# Mutational analysis of a nanobody designed against a DUF433 protein

The target was a bacterial DUF433 domain-containing protein: MNKTMNDFIVSTPKILGGRPRINNTRVSVCSIAGWYRQGYSPEEISEQYEHLTLAQIYSALAYYHANKLEIERDIHREESEYERLLNEHHTLSKCA

The starting binder was a nanobody (VHH): EVQLVESGGGLVQAGGSLRLSCVASGIYIAGEAVAWYRQPPGNERDWVATIYYTKTYYADSVKGRFTVSRDNAKNTLYLQMNSLEPEDTATYYCWDFSENIWGQGTLVTVSS

Predicted starting complex, target first:
Amino acid sequence: MNKTMNDFIVSTPKILGGRPRINNTRVSVCSIAGWYRQGYSPEEISEQYEHLTLAQIYSALAYYHANKLEIERDIHREESEYERLLNEHHTLSKCA
Amino acid sequence: EVQLVESGGGLVQAGGSLRLSCVASGIYIAGEAVAWYRQPPGNERDWVATIYYTKTYYADSVKGRFTVSRDNAKNTLYLQMNSLEPEDTATYYCWDFSENIWGQGTLVTVSS
Repeated sequence: MNKTMNDFIVSTPKILGGRPRINNTRVSVCSIAGWYRQGYSPEEISEQYEHLTLAQIYSALAYYHANKLEIERDIHREESEYERLLNEHHTLSKCA
Repeated sequence: EVQLVESGGGLVQAGGSLRLSCVASGIYIAGEAVAWYRQPPGNERDWVATIYYTKTYYADSVKGRFTVSRDNAKNTLYLQMNSLEPEDTATYYCWDFSENIWGQGTLVTVSS
């Protein structure tokens, strides 16, 4: 049986909040796209994830390019939440 | 199960160096914002350093002395601490942003 793109990228309610991910992993398309947006090639990205194949990486990037608005919105949301948590930790350190 | 386990703490003289490790399991840290925090005795937990993809961020108090890094093949976060001062004495924790979990901590004591 030949593999299709549907074999690699899935969305499951309550896993990563339903965000697209590489099947059988907790690696989101958002995470792969984050590396790609920093100028990393698919091959360089695969070096960051010891247990992912290049087929899985290309599939995530194909999904990203096909759903760019959705995935970039996810990236921006993640970055904003990180900044919020960092500011909370900075504020807590000043409460002494 | 997602777990973070720190190691590498100990007693060191002022001016000395230590390298802390944080081994992650249950997640891949490569695409995560992961950080070091520290809690000095009798004080609140303070942010130390963060790595997010290849970007690194440092608290002003440790810039130029501490280096955060990551070995994605070993799924391990590191903190290289140089030119240690008595004020660096604390329990050091690693933290994963995505899961909002902490390790159990490793104690660093810097003697004068």

Numbering is sequential along each chain, without an antibody scheme. The site combined a helical stretch of the target, from Glu78 to His90, with a region comprising loop residues Arg26 and Val27, the helix bearing Ser31 to Gln38, and Gln48 to Leu52. Each design was made from the current lead, initially the starting nanobody, and compared with it. All structures, gains, losses and ties were computed rather than measured.

## 1. Y53L

Binder Tyr53, in CDR2, hydrogen-bonded to the backbone of target Ser31 and lay against Gly34, Trp35 and Gln38. With leucine there, the design ranked lower. No reliable binding mode emerged, suggesting that a branched aliphatic group could not replace the phenol on this helix.

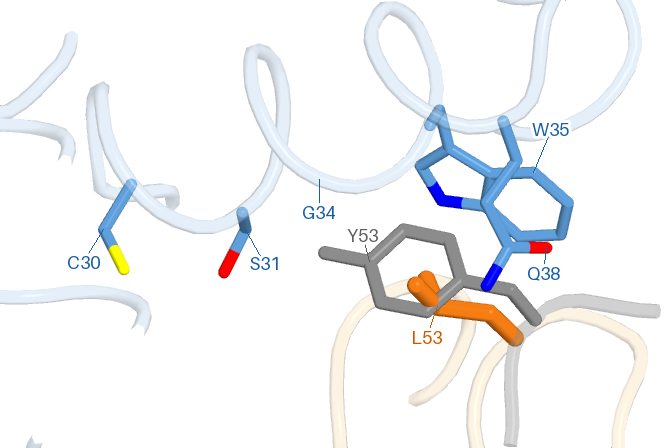
Y53L, with the old side chain gray, the new one orange, and target Ser31, Gly34, Trp35 and Gln38 blue. In every panel, a dashed line is a polar contact in that particular model; some don't hold up in repeat predictions, and the text doesn't count them.

## 2. Y53H

Histidine replaced the same tyrosine on the target's Ser31–Gln38 helix. This mutation was predicted to impair binding. The nanobody could not be placed with confidence, perhaps because the smaller, more polar ring fitted less well.

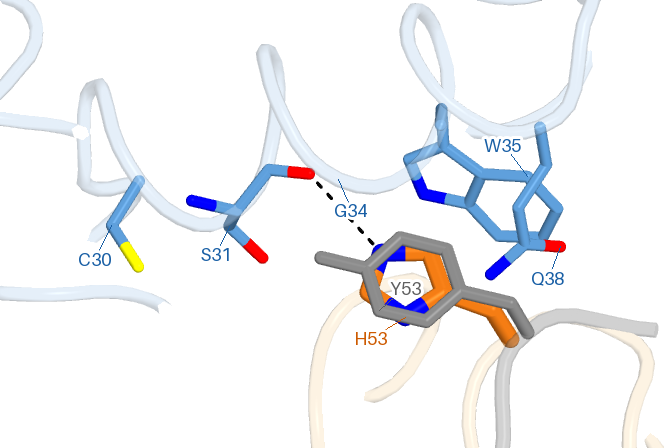
Y53H beside target Ser31, Gly34, Trp35 and Gln38.

## 3. A33Y

Binder Ala33, in CDR1, touched target Tyr82. The tyrosine design ranked higher and became the current lead. The new ring also met Tyr82, as binder Trp95 now did, and probably buried more of that aromatic side chain than a methyl group could.

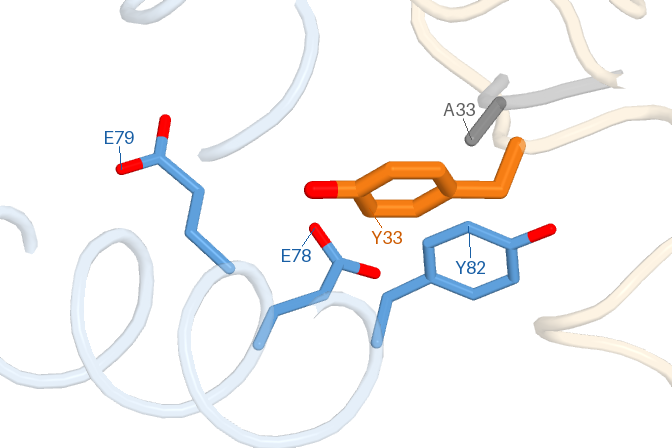
A33Y with target Glu78, Glu79 and Tyr82.

## 4. Y57S

In the current lead, CDR2 Tyr57 hydrogen-bonded to target Glu83 and rested on Leu86. Substituting serine lowered the ranking, and tyrosine was retained. Serine made no persistent contact; despite its hydroxyl, it was presumably too short to reach either partner.

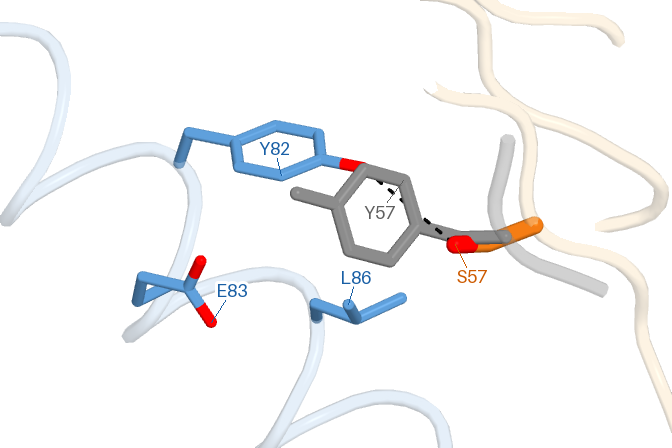
Y57S with target Tyr82, Glu83 and Leu86.

## 5. F97H

Binder Phe97, in CDR3, sat against target Glu81, Tyr82 and Leu85. Histidine was predicted to improve binding and was carried forward.

His97 kept only the Tyr82 contact, but the surrounding interface shifted. Binder Tyr33 extended to target Leu85 and Leu86, and binder Glu32 hydrogen-bonded to target Ser31, while binder Thr50 and Trp95 lost their contacts with Tyr82. A smaller, polar ring may have suited the acidic surroundings and let Tyr33 settle along the helix.

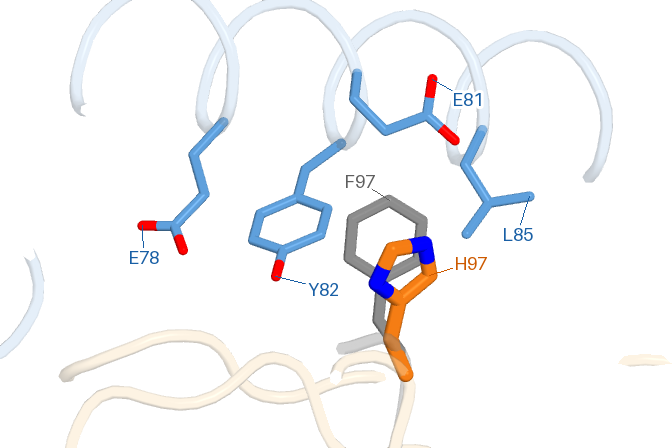
F97H with target Glu78, Glu81, Tyr82 and Leu85.

## 6. T50L

CDR2 Thr50 now only grazed target Leu86. With leucine in its place, the design ranked far lower. Leu50 reached target Tyr82 and binder His97 gained Leu85, but binder Tyr33 lost Leu86 and binder Glu32 lost its bond to Ser31. The added bulk may have displaced better interactions.

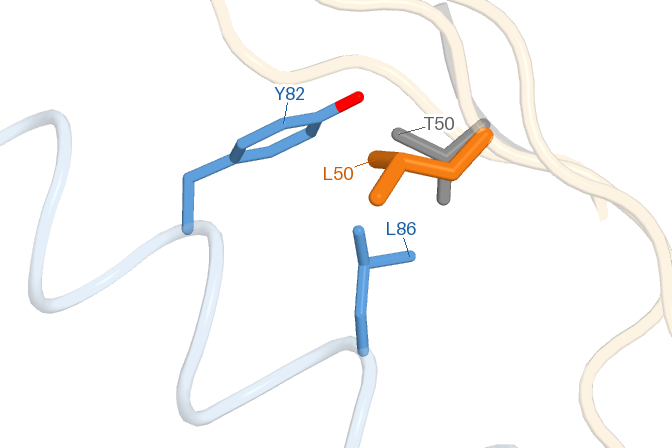
T50L with target Tyr82 and Leu86.

## 7. Y53H

Histidine was tested in the A33Y/F97H background, where binder Tyr53 still engaged target Ser31, Gly34, Trp35 and Gln38. Predicted binding was greatly impaired. His53 preserved the packing and hydrogen-bonded to the backbones of Ser31 and Trp35, while CDR1 contacts shifted, with Tyr33 trading target Leu85 for Glu78. These contacts did not readily explain so large a loss.

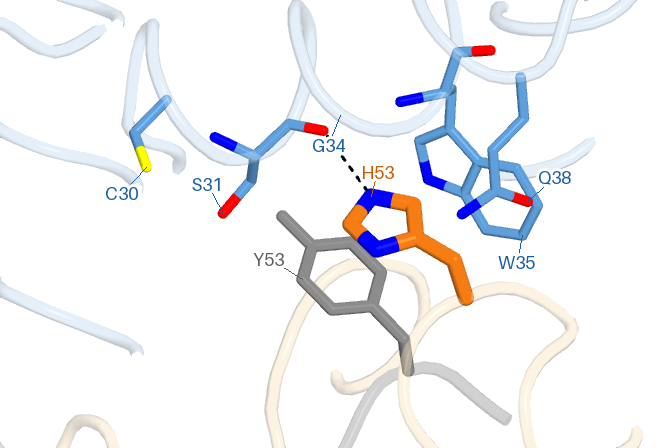
Y53H among target Cys30, Ser31, Gly34, Trp35 and Gln38.

## 8. Y33A

Binder Tyr33, spanning target Tyr82, Leu85 and Leu86, was returned to alanine. The reversion ranked far lower. Alanine reached only Tyr82, and although binder Thr50 and Tyr57 picked up that residue, His97 lost it. The bond from binder Glu32 to target Ser31 also disappeared. A large side chain appeared necessary to cover this hydrophobic patch.

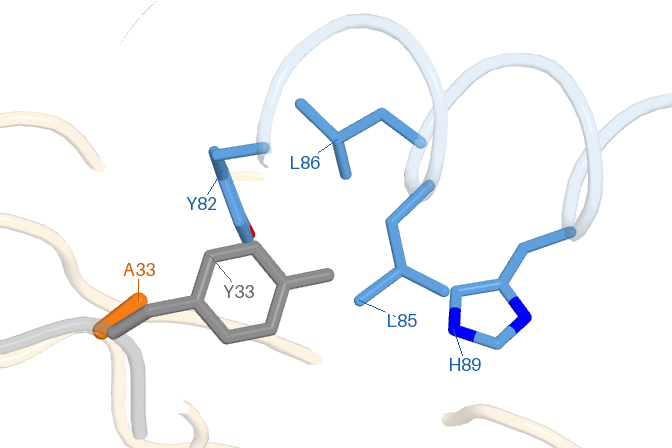
Y33A with target Tyr82, Leu85, Leu86 and His89.

## 9. G31L

CDR1 Gly31 lay in marginal contact with target Ser31, Trp35 and Tyr49. Leucine was predicted to impair binding severely. It pressed against Ser31, while neighboring binder Ala30 lost its packing with target Gln48 and its backbone hydrogen bond to Tyr49. There was probably too little room for a bulky group without moving the loop.

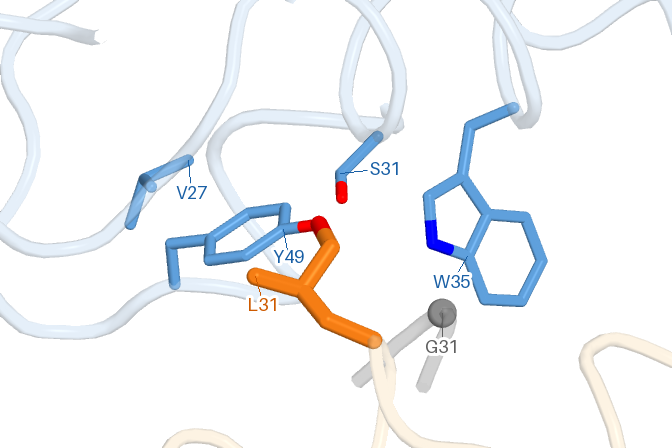
G31L with target Val27, Ser31, Trp35 and Tyr49.

## 10. Y53G

Glycine removed the binder side chain that bonded to target Ser31 and covered Gly34, Trp35 and Gln38. The design fell far below the current lead. No dependable complex was modelled, consistent with the loss of an anchor and possibly a more flexible CDR2.

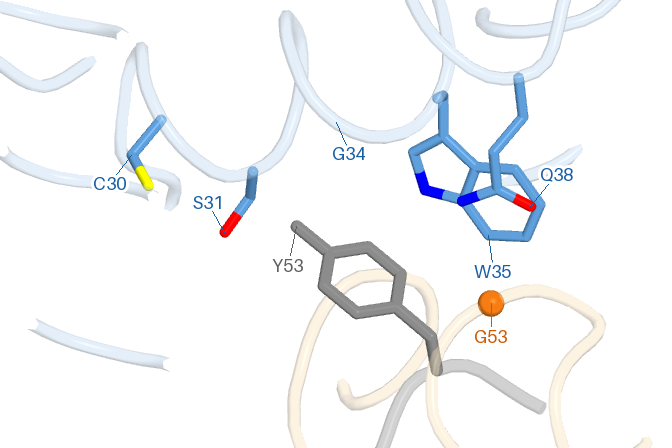
Y53G beside target Ser31, Gly34, Trp35 and Gln38.

## 11. S98T

CDR3 Ser98 had no lasting contact with the target. Threonine ranked higher, and the current lead became A33Y/F97H/S98T. Thr98 merely brushed target Leu16, Arg19 and Tyr82, which left the gain largely unexplained, although its β-branch might have steadied the loop.

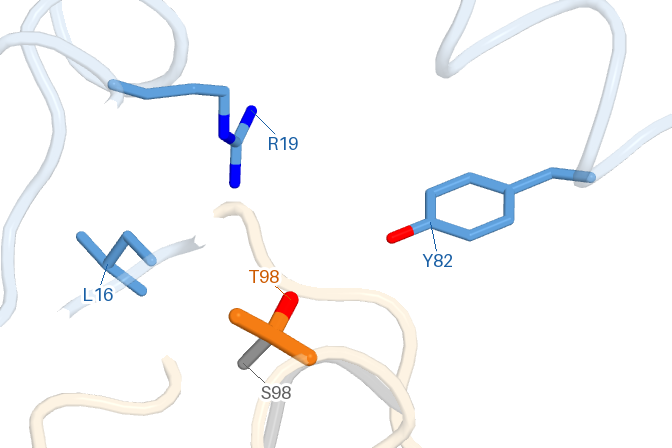
S98T with target Leu16, Arg19 and Tyr82.

## 12. Y53G

With Thr98 in place, binder Tyr53 held the same contacts on the target's Ser31–Gln38 helix and was again changed to glycine. A large impairment of binding was predicted. The binding mode was once more uncertain, so the CDR3 mutation apparently could not compensate for the missing ring.

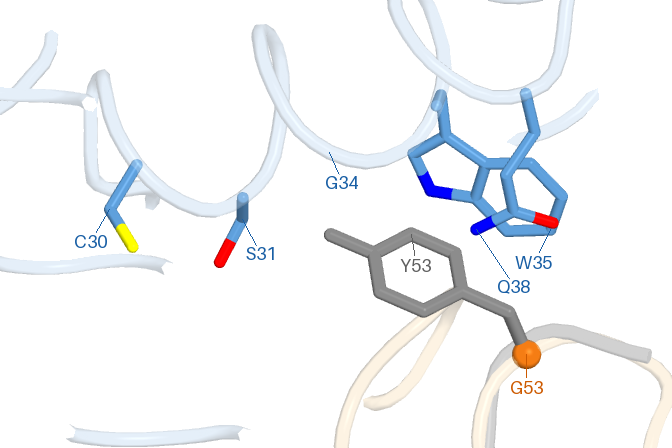
Y53G with target Cys30, Ser31, Gly34, Trp35 and Gln38.

## 13. T50G/Y53V

Two CDR2 residues changed together: Thr50, at the fringe of target Leu86, and Tyr53, seated on the Ser31–Gln38 helix. The double mutant ranked far lower and yielded no trustworthy placement. Losing tyrosine was a plausible cause, given the earlier designs, but neither mutation was tested alone.

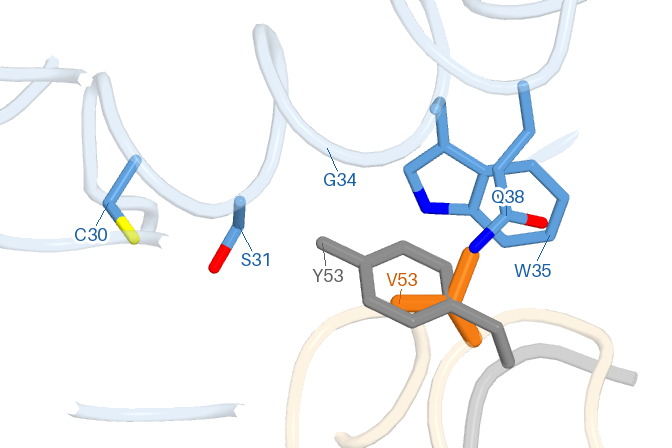
Y53V beside target Ser31, Gly34, Trp35 and Gln38.

## 14. I27F/E32R

In CDR1, Ile27 touched target Arg26, while Glu32 hydrogen-bonded to target Ser31 and lay near the like-charged Glu78. Together, the mutations were predicted to improve binding, and both entered the current lead.

Phe27 stayed against Arg26, and Arg32 hydrogen-bonded to that residue's backbone. Relief of charge repulsion, an aromatic face beside the target arginine, or both could have helped; their contributions were not separated.

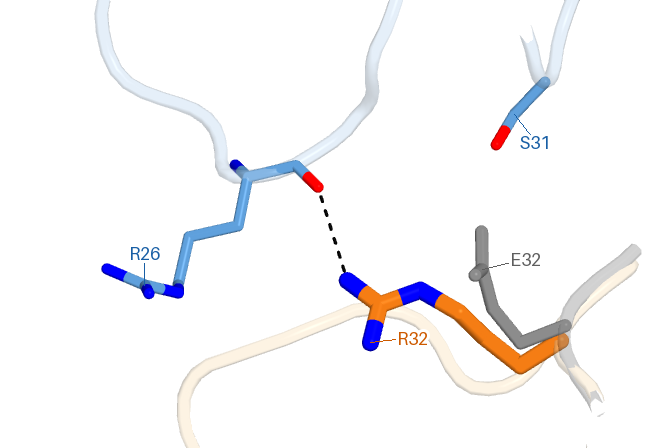
E32R with target Arg26 and Ser31.

## 15. E99Y

CDR3 Glu99 lay alongside target Arg26 and formed a salt bridge with it. Tyrosine here ranked far lower. The ring maintained contact but could not pair with the charge, and binder Phe27 lost Arg26. Binder Tyr28 also moved its hydrogen bond from the backbone of target Glu50 to that of His51. Losing the salt bridge likely unsettled this region.

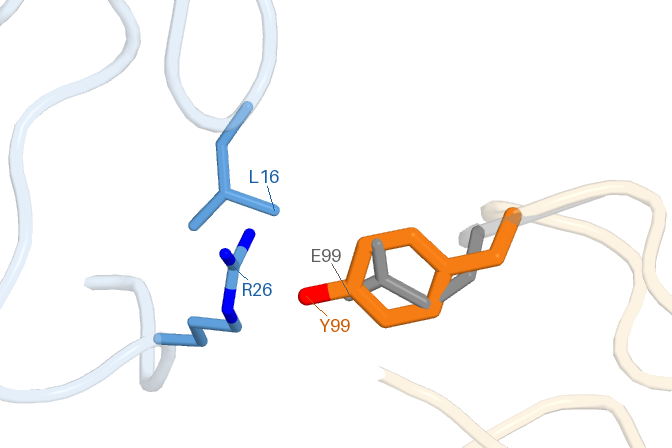
E99Y with target Leu16 and Arg26.

## 16. Y33F

This mutation removed the hydroxyl from binder Tyr33, which covered target Tyr82, Leu85 and Leu86. The ranking was essentially unchanged, and the current lead kept tyrosine. Phenylalanine preserved all three contacts, although binder Trp47 lost Leu86, suggesting that the ring mattered more than the hydroxyl.

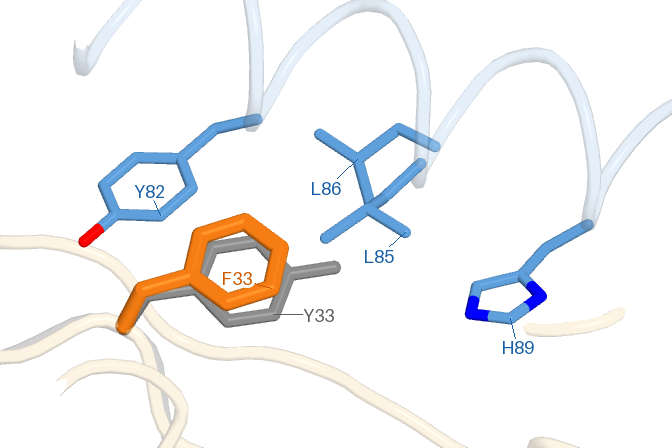
Y33F with target Tyr82, Leu85, Leu86 and His89.

## Final design and target preferences

The best design was I27F/E32R/A33Y/F97H/S98T (design 14), which ranked far higher than the starting nanobody and had a confidently predicted interface.

Its sequence was: EVQLVESGGGLVQAGGSLRLSCVASGFYIAGRYVAWYRQPPGNERDWVATIYYTKTYYADSVKGRFTVSRDNAKNTLYLQMNSLEPEDTATYYCWDHTENIWGQGTLVTVSS

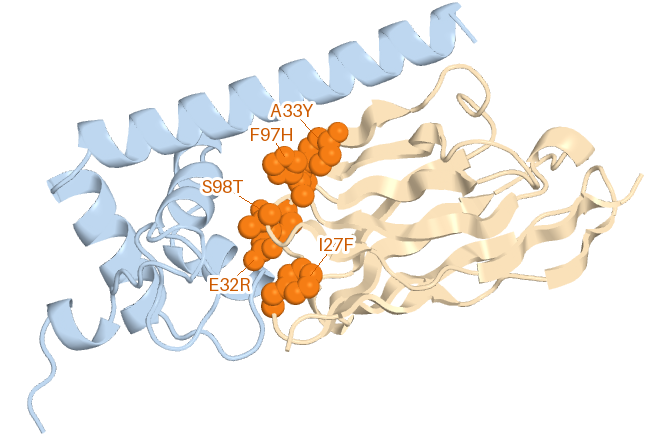
The final complex, with the target pale blue, the binder pale orange and the mutated side chains as orange spheres.

The predictions favored aromatic binder residues on two target helices. Position 53 needed tyrosine against Ser31, Gly34, Trp35 and Gln38, since every design replacing it ranked lower. Position 33 accepted tyrosine or phenylalanine over Tyr82, Leu85 and Leu86, supported by binder Tyr57. Binder Tyr28, Tyr37, Trp47 and Tyr52 extended the modelled interface but were not varied.

Around these rings, the predictions favored complementary charge and polarity in the binder: glutamate at 99 opposite target Arg26, and histidine at 97, which hydrogen-bonded to target Glu81 in the final model. They also favored Phe27 and Arg32 as a pair, and threonine over serine at 98. They argued against leucine's bulk at 31 or 50, small residues at 33, 53 or 57, and trading the salt bridge at 99 for aromatic packing.